The starting design is an antibody Fv modelled against a DUF3223 domain-containing protein from Corynebacterium, with the heavy chain (HC) making most of the contact and the light chain (LC) supplying the rest.

Target sequence: MTYHVGGIDFPTKKAATEHARSVLYRWPPKLPIHGPDAVFIRDLLTHHPFAEDKIGGGVHTVFIDFGDYGHRHFNVRRVDGTVDNFSIKQCVGALIESEGVA

Starting Fv: VH: QVQLQQPGAELVKPGASVKLSCKASGYTSTSYFMHWVKQRPGRGLEWIGRIFTRKGKAAYNEKFKSKATLTVDKPSSTAYMALSSLTSADSAVYYCARQSVLGVPAMDYWGQGTTLTVSS VL: QAVVTQESALTTSPGETVTLTCRSSTGIGKNREAANWVQEKPDHLFTGLIGGTSNRMPGVPARFSGSLIGDKAALTITGGQTEDEAIYFCALIKPKGIVFGGGTKLTVL

The two are predicted to dock like this:
């Protein structure tokens, strides 16, 4: 049993969290994330409890910015140019195990 | 290949309700919006609403909030639109159309449409 | 409420290049709204052509292209074919829903 996010299978939620944190620190803040990392973060976002509100009419880009205390967090820029942030913990916490589909 | 399968026709009486279906096949992700669109003869297209198939949360055009209810059955990969208190103004072709949320927002696949006839 | 405006009708000939336009009262490129082009052929056959303003959907012939021209979305048919005679709808995907244009009837003589 695994957790499938953005084309990657994780044996545990902890492994998925660790991967998300590696992306969080791999990319420069304020610039769009590209490539396989963007695919992963976009799919991770779809698991958020409020994914519909975060996505709005569609995702333009995902990127990293700083919170109130200087901590890195993921952000989504929607197709209308508005932005919002989202939590790794809330996304990973909502993951459901794959049903054994190879 | 992605396919959206809709029944071709429904005939119902005024005042009744109907539940229109849209069965999706040919993909493995539940991360998309399913949109519902109304078309009457000689008229344009009207957006009714959308449902996020992973969470089942719907959003509606204000015009249709009291008319339409959108649901999804994830095990069968089927989206539904229930229309209530039917009148002749509800006679139309109704389409489902998919929008991906993982990439560029695109309405990539359309159902063949269901022709709803509301008649005595 | 945004209003999406398209030419009501256009005429072209086989082999000619024709451009259909789609304007929003609230702007297209300035708001990063995703313009979609959808083809309607007889008997309610709808085919998605272009999404995200410029991305051709799988299986769509290369003669169809999407772009932004100023404040308009554009669908260009390069070397039009007789089977391209259809109604073409612009759809703008917005956070609160989709706004459709009135459609352009393209006649290919």
């Amino acid at each position: 049993m695994t957790y499938h996010v953005g084309g990657i299978d994780f044996p545990t939620k902890k492994a998925a969290t660790e991967h998300a944190r590696s992306v969080l620190y791999r990319w420069p803040p304020k610039l769009p994330i590209h490539g396989p990392d963007a695919v992963f973060i976009r799919d991770l976002l779809t698991h958020h409890p409020f994914a519909e509100d975060k996505i709005g009419g569609g995702v333009h880009t995902v990127f990293i910015d700083f919170g109130d205390y200087g901590h890195r967090h993921f952000n989504v820029r929607r197709v209308d140019g508005t932005v919002d942030n989202f939590s790794i913990k809330q996304c990973v916490g909502a993951l459901i195990e794959s049903e054994g589909v190879a | 290949q992605v396919q959206l399968q809709q029944p071709g026709a429904e005939l119902v009486k005024p005042g009744a309700s109907v539940k229109l279906s849209c069965k999706a096949s040919g993909y493995t992700s539940t991360s998309y919006f399913m949109h519902w669109v109304k078309q009457r003869p000689g008229r344009g297209l009207e957006w009714i609403g959308r449902i996020f198939t992973r969470k089942g949360k719907a959003a509606y055009n204000e015009k249709f909030k009291s008319k339409a209810t959108l649901t999804v059955d994830k095990p069968s990969s089927t989206a539904y639109m229930a229309l209530s208190s039917l009148t002749s103004a509800d006679s139309a072709v109704y389409y489902c159309a998919r929008q991906s949320v993982l990439g560029v927002p695109a309405m990539d696949y359309w159902g063949q449409g269901t022709t709803l006839t509301v008649s005595s | 409420q945004a209003v999406v405006t398209q030419e009501s009708a256009l005429t072209t000939s086989p082999g000619e290049t024709v451009t259909l336009t789609c304007r929003s009262s609230t702007g297209i490129g300035k708001n990063r709204e995703a313009a979609n082009w959808v083809q309607e052929k007889p008997d309610h056959l709808f085919t998605g052509l272009i999404g995200g303003t410029s991305n051709r959907m799988p299986g769509v012939p290369a003669r169809f292209s999407g772009s932004l021209i100023g404040d308009k979305a554009a669908l260009t048919i390069t070397g039009g074919q007789t089977e391209d005679e259809a109604i073409y709808f612009c759809a703008l995907i917005k956070p609160k829903g989709i706004v459709f244009g009135g459609g352009t009837k393209l006649t290919v003589l």

All structures and binding effects here are computed, not measured. Numbering is sequential along each chain, and residues without an HC or LC label belong to the target.

The heavy chain covers a largely helical surface. HC Leu102 rests on Asp43, HC Phe52 lies across Thr46, Ala51 and Glu52, and HC Phe33 and HC Val101 meet Ile55. HC Lys57 forms a salt bridge with Asp53, while HC Gln99 hydrogen-bonds to the Gly57 backbone. The light chain gathers mainly around the loop carrying Val79 and Asp80.

The first edit, HC Gly103Thr in CDR-H3, is predicted to be strongly beneficial. The glycine only grazes Arg42 and Val59, whereas the threonine hydrogen-bonds to Arg42 through its backbone. HC Ser31 gains a bond to Asp43 and LC Pro95 reaches Val79, although CDR-H2 gives up its bonds to His47. Since the new bond to Arg42 uses the main chain, threonine probably helps by restraining the loop. This variant becomes the baseline, the design on which further edits are made and against which they are judged.

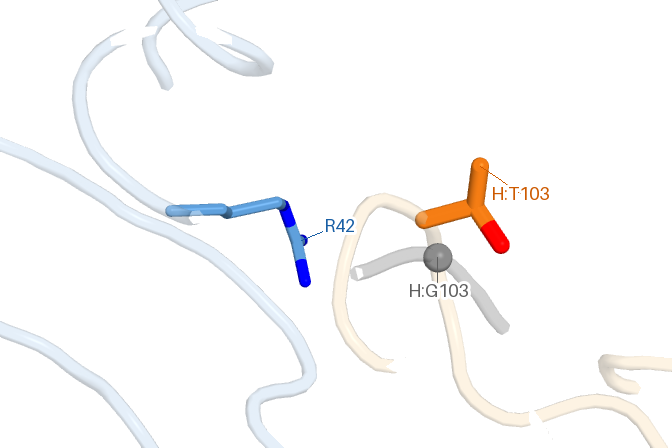
HC Gly103Thr beside Arg42, with the old residue in gray, the new side chain in orange and the target in blue. The close-ups each come from a single predicted structure, whose polar contacts are dashed; only those that persist from model to model count as bonds in the text.

Next door, HC Leu102Arg is predicted to be strongly deleterious. The leucine lies against Arg42 and Asp43, and with arginine the complex has no reliable placement. Burying a long cation beside Arg42 may be the difficulty, despite the neighbouring aspartate.

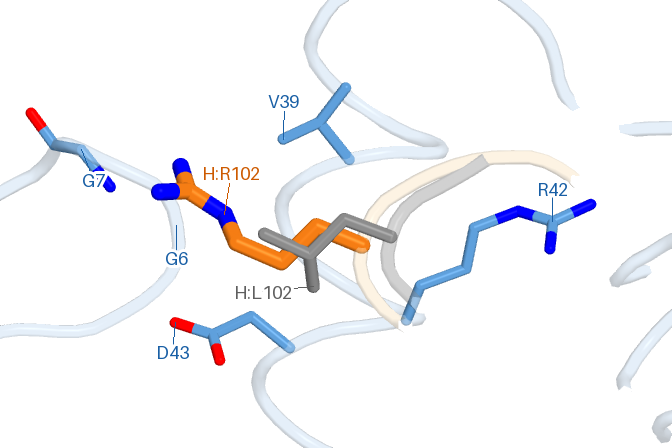
HC Leu102Arg with target Val39, Arg42 and Asp43.

In CDR-H2, HC Arg54Ser is predicted to be neutral. The baseline arginine forms a salt bridge with Asp43, hydrogen-bonds to Thr46 and leans on Thr46 and His47. Serine merely brushes Thr46, while HC Phe52 shifts from Thr46 to Ile55. The contacts do not readily explain why so much can be lost without cost. The baseline keeps arginine.

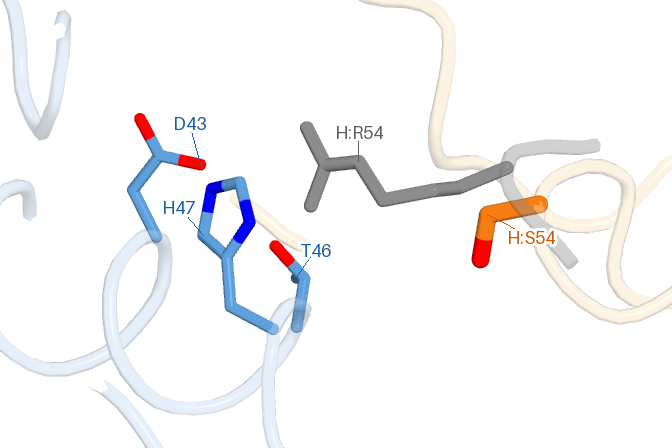
HC Arg54Ser with target Asp43, Thr46 and His47.

At the same position, HC Arg54Asp is predicted to be strongly deleterious. The arginine's contacts give way to a complex that cannot be modelled with confidence. Because serine is tolerated, the likely cause is repulsion between the new carboxylate and Asp43, more than the missing salt bridge.

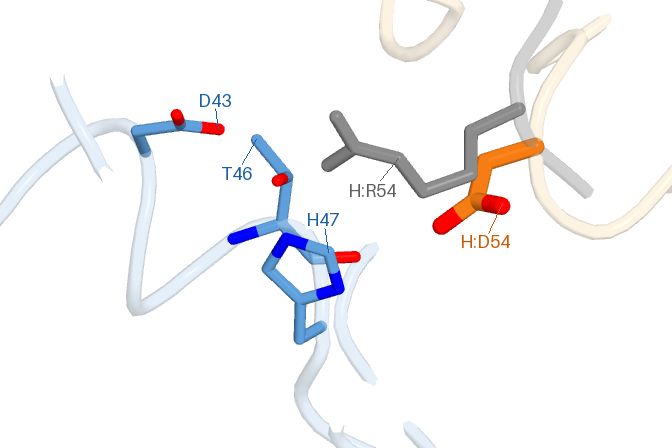
HC Arg54Asp with target Asp43, Thr46 and His47.

For HC Phe52Val, also in CDR-H2, the predicted effect is strongly deleterious. The ring spans Thr46 and Glu52, but valine reaches only Glu52, and HC Ser31 loses its bond to Asp43. New polar contacts from neighbours to His47 and Glu52 apparently cannot replace that broad packing surface.

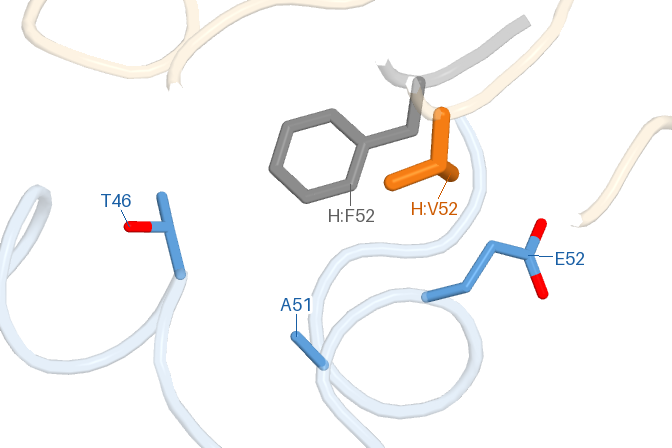
HC Phe52Val with target Thr46, Ala51 and Glu52.

Enlarging the ring with HC Phe52Trp is likewise predicted to be strongly deleterious. No dependable binding arrangement emerges. Taken with valine, this suggests that the space against Thr46 and Glu52 is closely matched to phenylalanine.

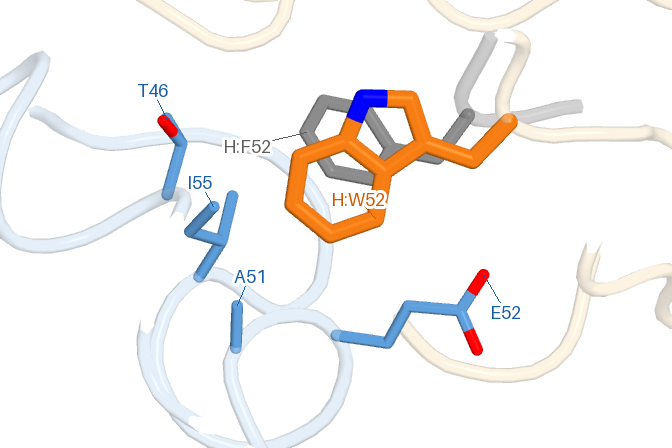
HC Phe52Trp with target Thr46, Ala51, Glu52 and Ile55.

Back in CDR-H3, HC Leu102Ile is predicted to be deleterious. Isoleucine still meets Arg42 and Asp43; elsewhere, LC Pro95 leaves Val79 and HC Lys55 gains a bond to the His47 backbone. The local contacts offer no explanation, though branching nearer the main chain could disturb the loop's fit.

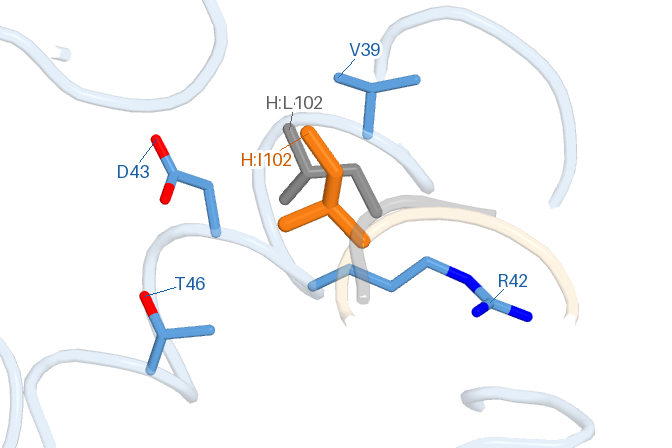
HC Leu102Ile with target Val39, Arg42, Asp43 and Thr46.

HC Val104Ile is predicted to be neutral. Both side chains skim Arg42, Val59 and His60, so the extra carbon seems to find nothing useful to fill. Valine stays.

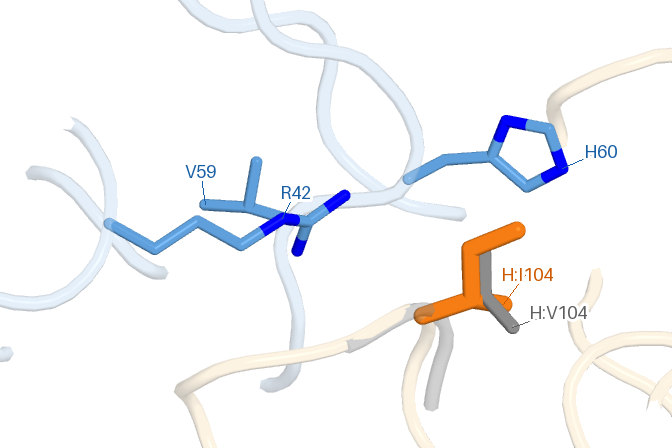
HC Val104Ile with target Arg42, Val59 and His60.

In CDR-L1, LC Ala34Gly is predicted to be beneficial. Neither residue makes lasting contact with the target, and the gains appear on the other chain: HC Phe52 reaches Ile55, while HC Val101 meets Thr46 and bonds through its backbone to Arg42. The effect is presumably indirect, with the smaller, more flexible glycine letting nearby loops settle differently. The edit joins the baseline.

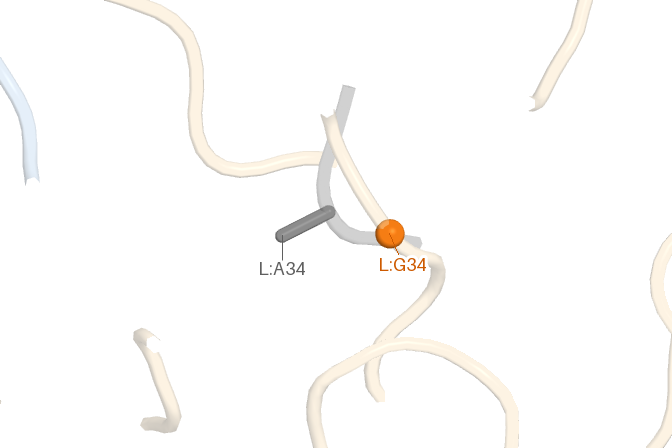
LC Ala34Gly, with no target residue near enough to be drawn.

On this baseline, HC Arg54Thr is predicted to be deleterious. The arginine now forms salt bridges with both Asp43 and Glu99 and bonds to the side chain and backbone of Thr46. Threonine keeps only a faint contact with Thr46, and HC Ser31 and HC Val101 lose contacts too. Arginine may matter more here than when serine was tried, or threonine's branched shape may fit less well.

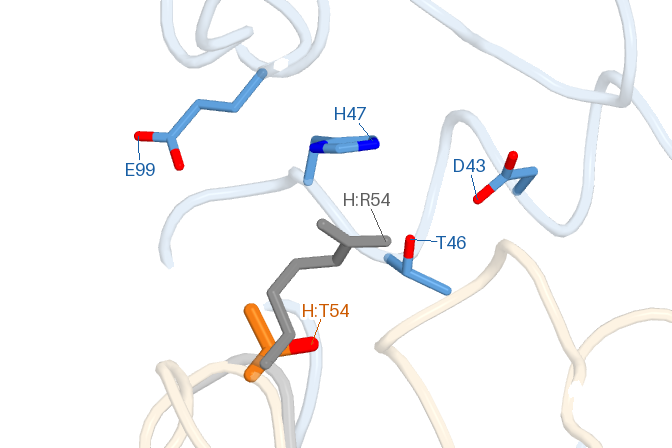
HC Arg54Thr with target Asp43, Thr46, His47 and Glu99.

Further along CDR-H2, HC Lys57Val is predicted to be deleterious. Valine preserves the packing against Glu52 but cannot make the lysine's salt bridge to Asp53. With no other contact changing, the positive charge seems to be what suits this acidic patch.

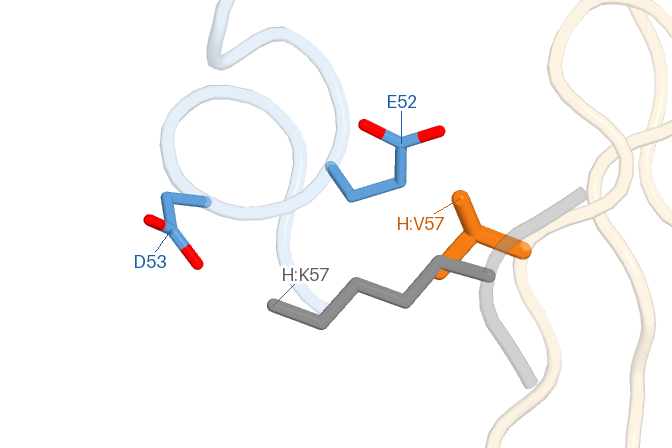
HC Lys57Val with target Glu52 and Asp53.

The aromatic edit HC Arg54Tyr is predicted to be strongly deleterious. The arginine's salt bridges and hydrogen bonds are replaced by glancing contacts with Thr46 and His47. HC Ser31 and HC Val101 suffer the same losses as with threonine, so the larger penalty may reflect the difficulty of accommodating a rigid ring.

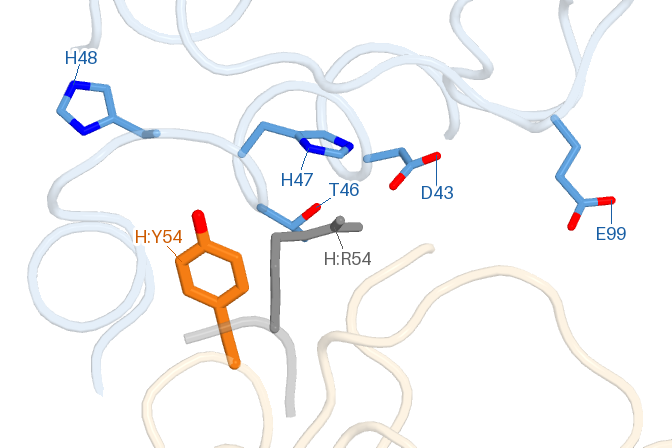
HC Arg54Tyr with target Asp43, Thr46, His47, His48 and Glu99.

LC Glu33Phe, in CDR-L1, is predicted to be beneficial. Glutamate offers only a backbone-to-backbone hydrogen bond with Val79, whereas phenylalanine lies against His60, Arg77, Val79 and Gly81. Around it, HC Pro105 meets His60, the LC Gly52 backbone bonds to His60, and LC Ile93 reaches Val79, although HC Val101 loses its bond to Arg42. The ring appears to cover a patch that the carboxylate left unused, and it is carried into the baseline.

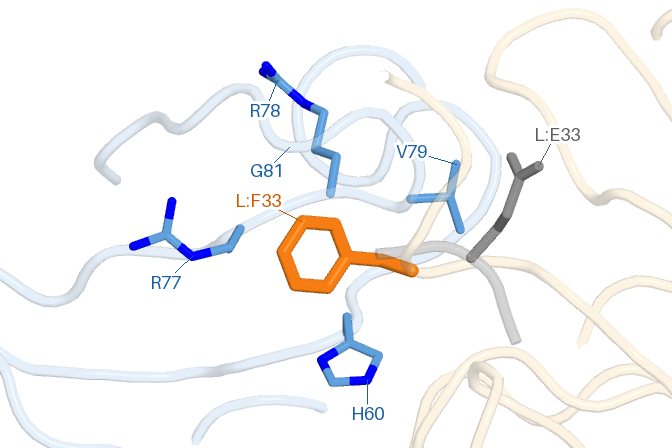
LC Glu33Phe with target His60, Arg77, Val79 and Gly81.

The prediction for HC Val101Glu in CDR-H3 is strongly deleterious. Valine nestles against Thr46 and Ile55, and the glutamate variant cannot be placed reliably. A carboxylate would probably have to shed water in this largely nonpolar spot with little in return.

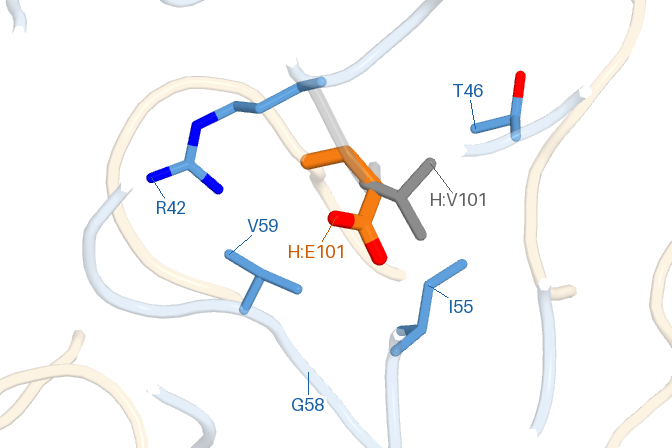
HC Val101Glu laid onto the baseline pose, with target Arg42, Thr46 and Ile55.

In CDR-L3, LC Pro95Ser is predicted to be neutral. Proline sits against Val79 and Asp80, while serine makes only light contact with these and with Gly56 and Gly57. LC Ile93 also slips off Val79, so this packing seems dispensable. Proline is retained.

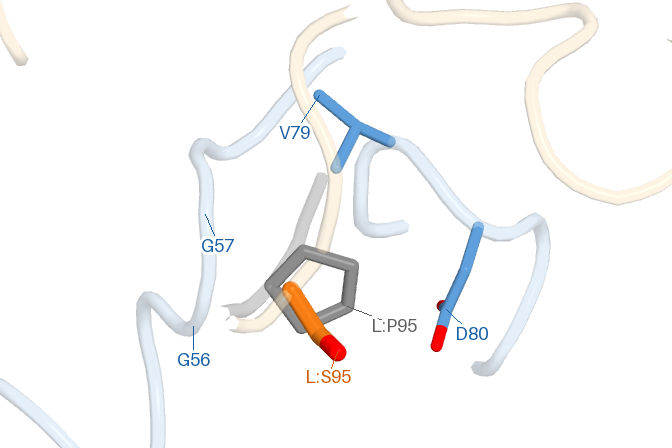
LC Pro95Ser with target Gly56, Gly57, Val79 and Asp80.

At the base of CDR-H3, HC Gln99Arg is predicted to be strongly deleterious. Glutamine hydrogen-bonds to the Gly57 backbone, and with arginine the placement of the Fv becomes uncertain. The target's glycine-rich loop may approach too closely to admit a longer, charged side chain.

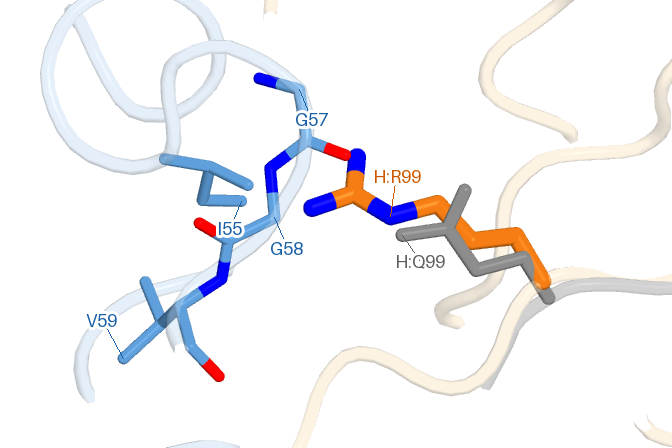
HC Gln99Arg laid onto the baseline pose, with target Ile55, Gly57, Gly58 and Val59.

LC Phe33Trp is predicted to be neutral. Tryptophan covers His60, Arg77, Val79 and Gly81 just as phenylalanine does, suggesting that this patch accepts either ring without rewarding extra size. Phenylalanine remains.

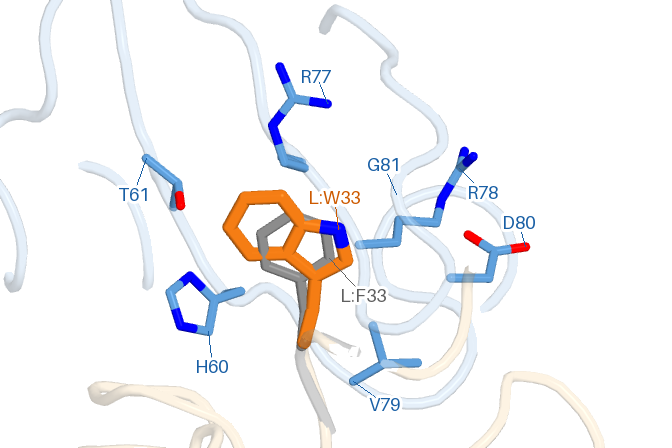
LC Phe33Trp with target His60, Arg77, Val79 and Gly81.

HC Arg50Met, at the start of CDR-H2, is predicted to be strongly deleterious. The arginine only brushes Gly57, and methionine has no persistent target contact. The losses fall elsewhere: the HC Ser31 bond to Asp43, HC Val101 against Ile55, and LC Ile93 against Val79. Direct contact cannot explain so large an effect, and the arginine may instead support the surrounding loops.

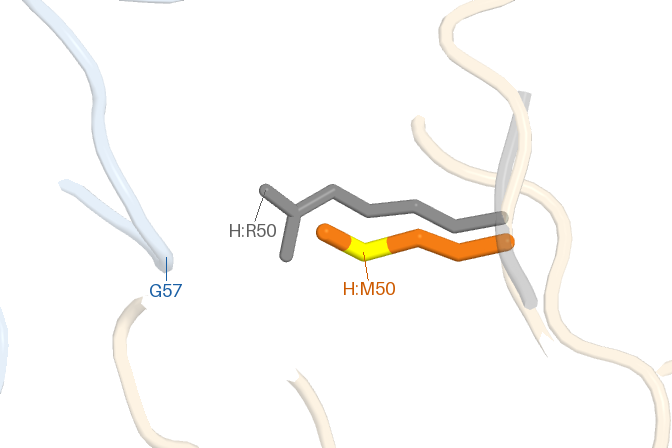
HC Arg50Met with target Gly57.

The best design carries HC Gly103Thr, LC Ala34Gly and LC Glu33Phe. Together they are predicted to be strongly beneficial relative to the start, and the interface is modelled with confidence.

Final Fv: VH: QVQLQQPGAELVKPGASVKLSCKASGYTSTSYFMHWVKQRPGRGLEWIGRIFTRKGKAAYNEKFKSKATLTVDKPSSTAYMALSSLTSADSAVYYCARQSVLTVPAMDYWGQGTTLTVSS VL: QAVVTQESALTTSPGETVTLTCRSSTGIGKNRFGANWVQEKPDHLFTGLIGGTSNRMPGVPARFSGSLIGDKAALTITGGQTEDEAIYFCALIKPKGIVFGGGTKLTVL

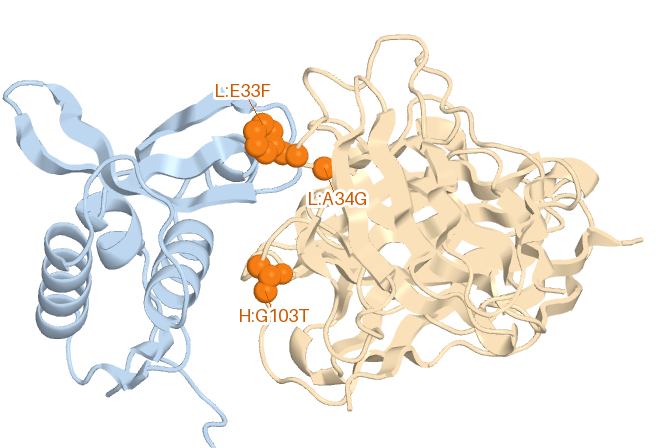
The final complex, with the target in pale blue, the Fv in pale orange and the side chains that differ from the start as orange spheres.

Against this target, the predictions favor closely fitted hydrophobic side chains on the helical surface: HC Phe52 over Thr46 and Glu52, HC Val101 against Thr46 and Ile55, and HC Leu102 against Val39, Arg42 and Asp43. They also favor an aromatic ring, phenylalanine or tryptophan, at LC position 33 to cover the patch around His60 and Val79. The preferred polar residues are HC Gln99 at the Gly57 backbone and basic side chains at HC positions 54 and 57 near the target's acids, although serine is tolerated at HC position 54 on an earlier baseline. HC Thr103, LC Gly34 and HC Arg50 seem to contribute by shaping the loops, while HC position 104 and LC position 95 each tolerate the edit tried.

The predictions argue against an acid at HC positions 54 or 101, arginine at HC positions 99 or 102, and threonine or tyrosine at HC position 54. They also disfavor resizing HC Phe52, or even moving the branch point of HC Leu102.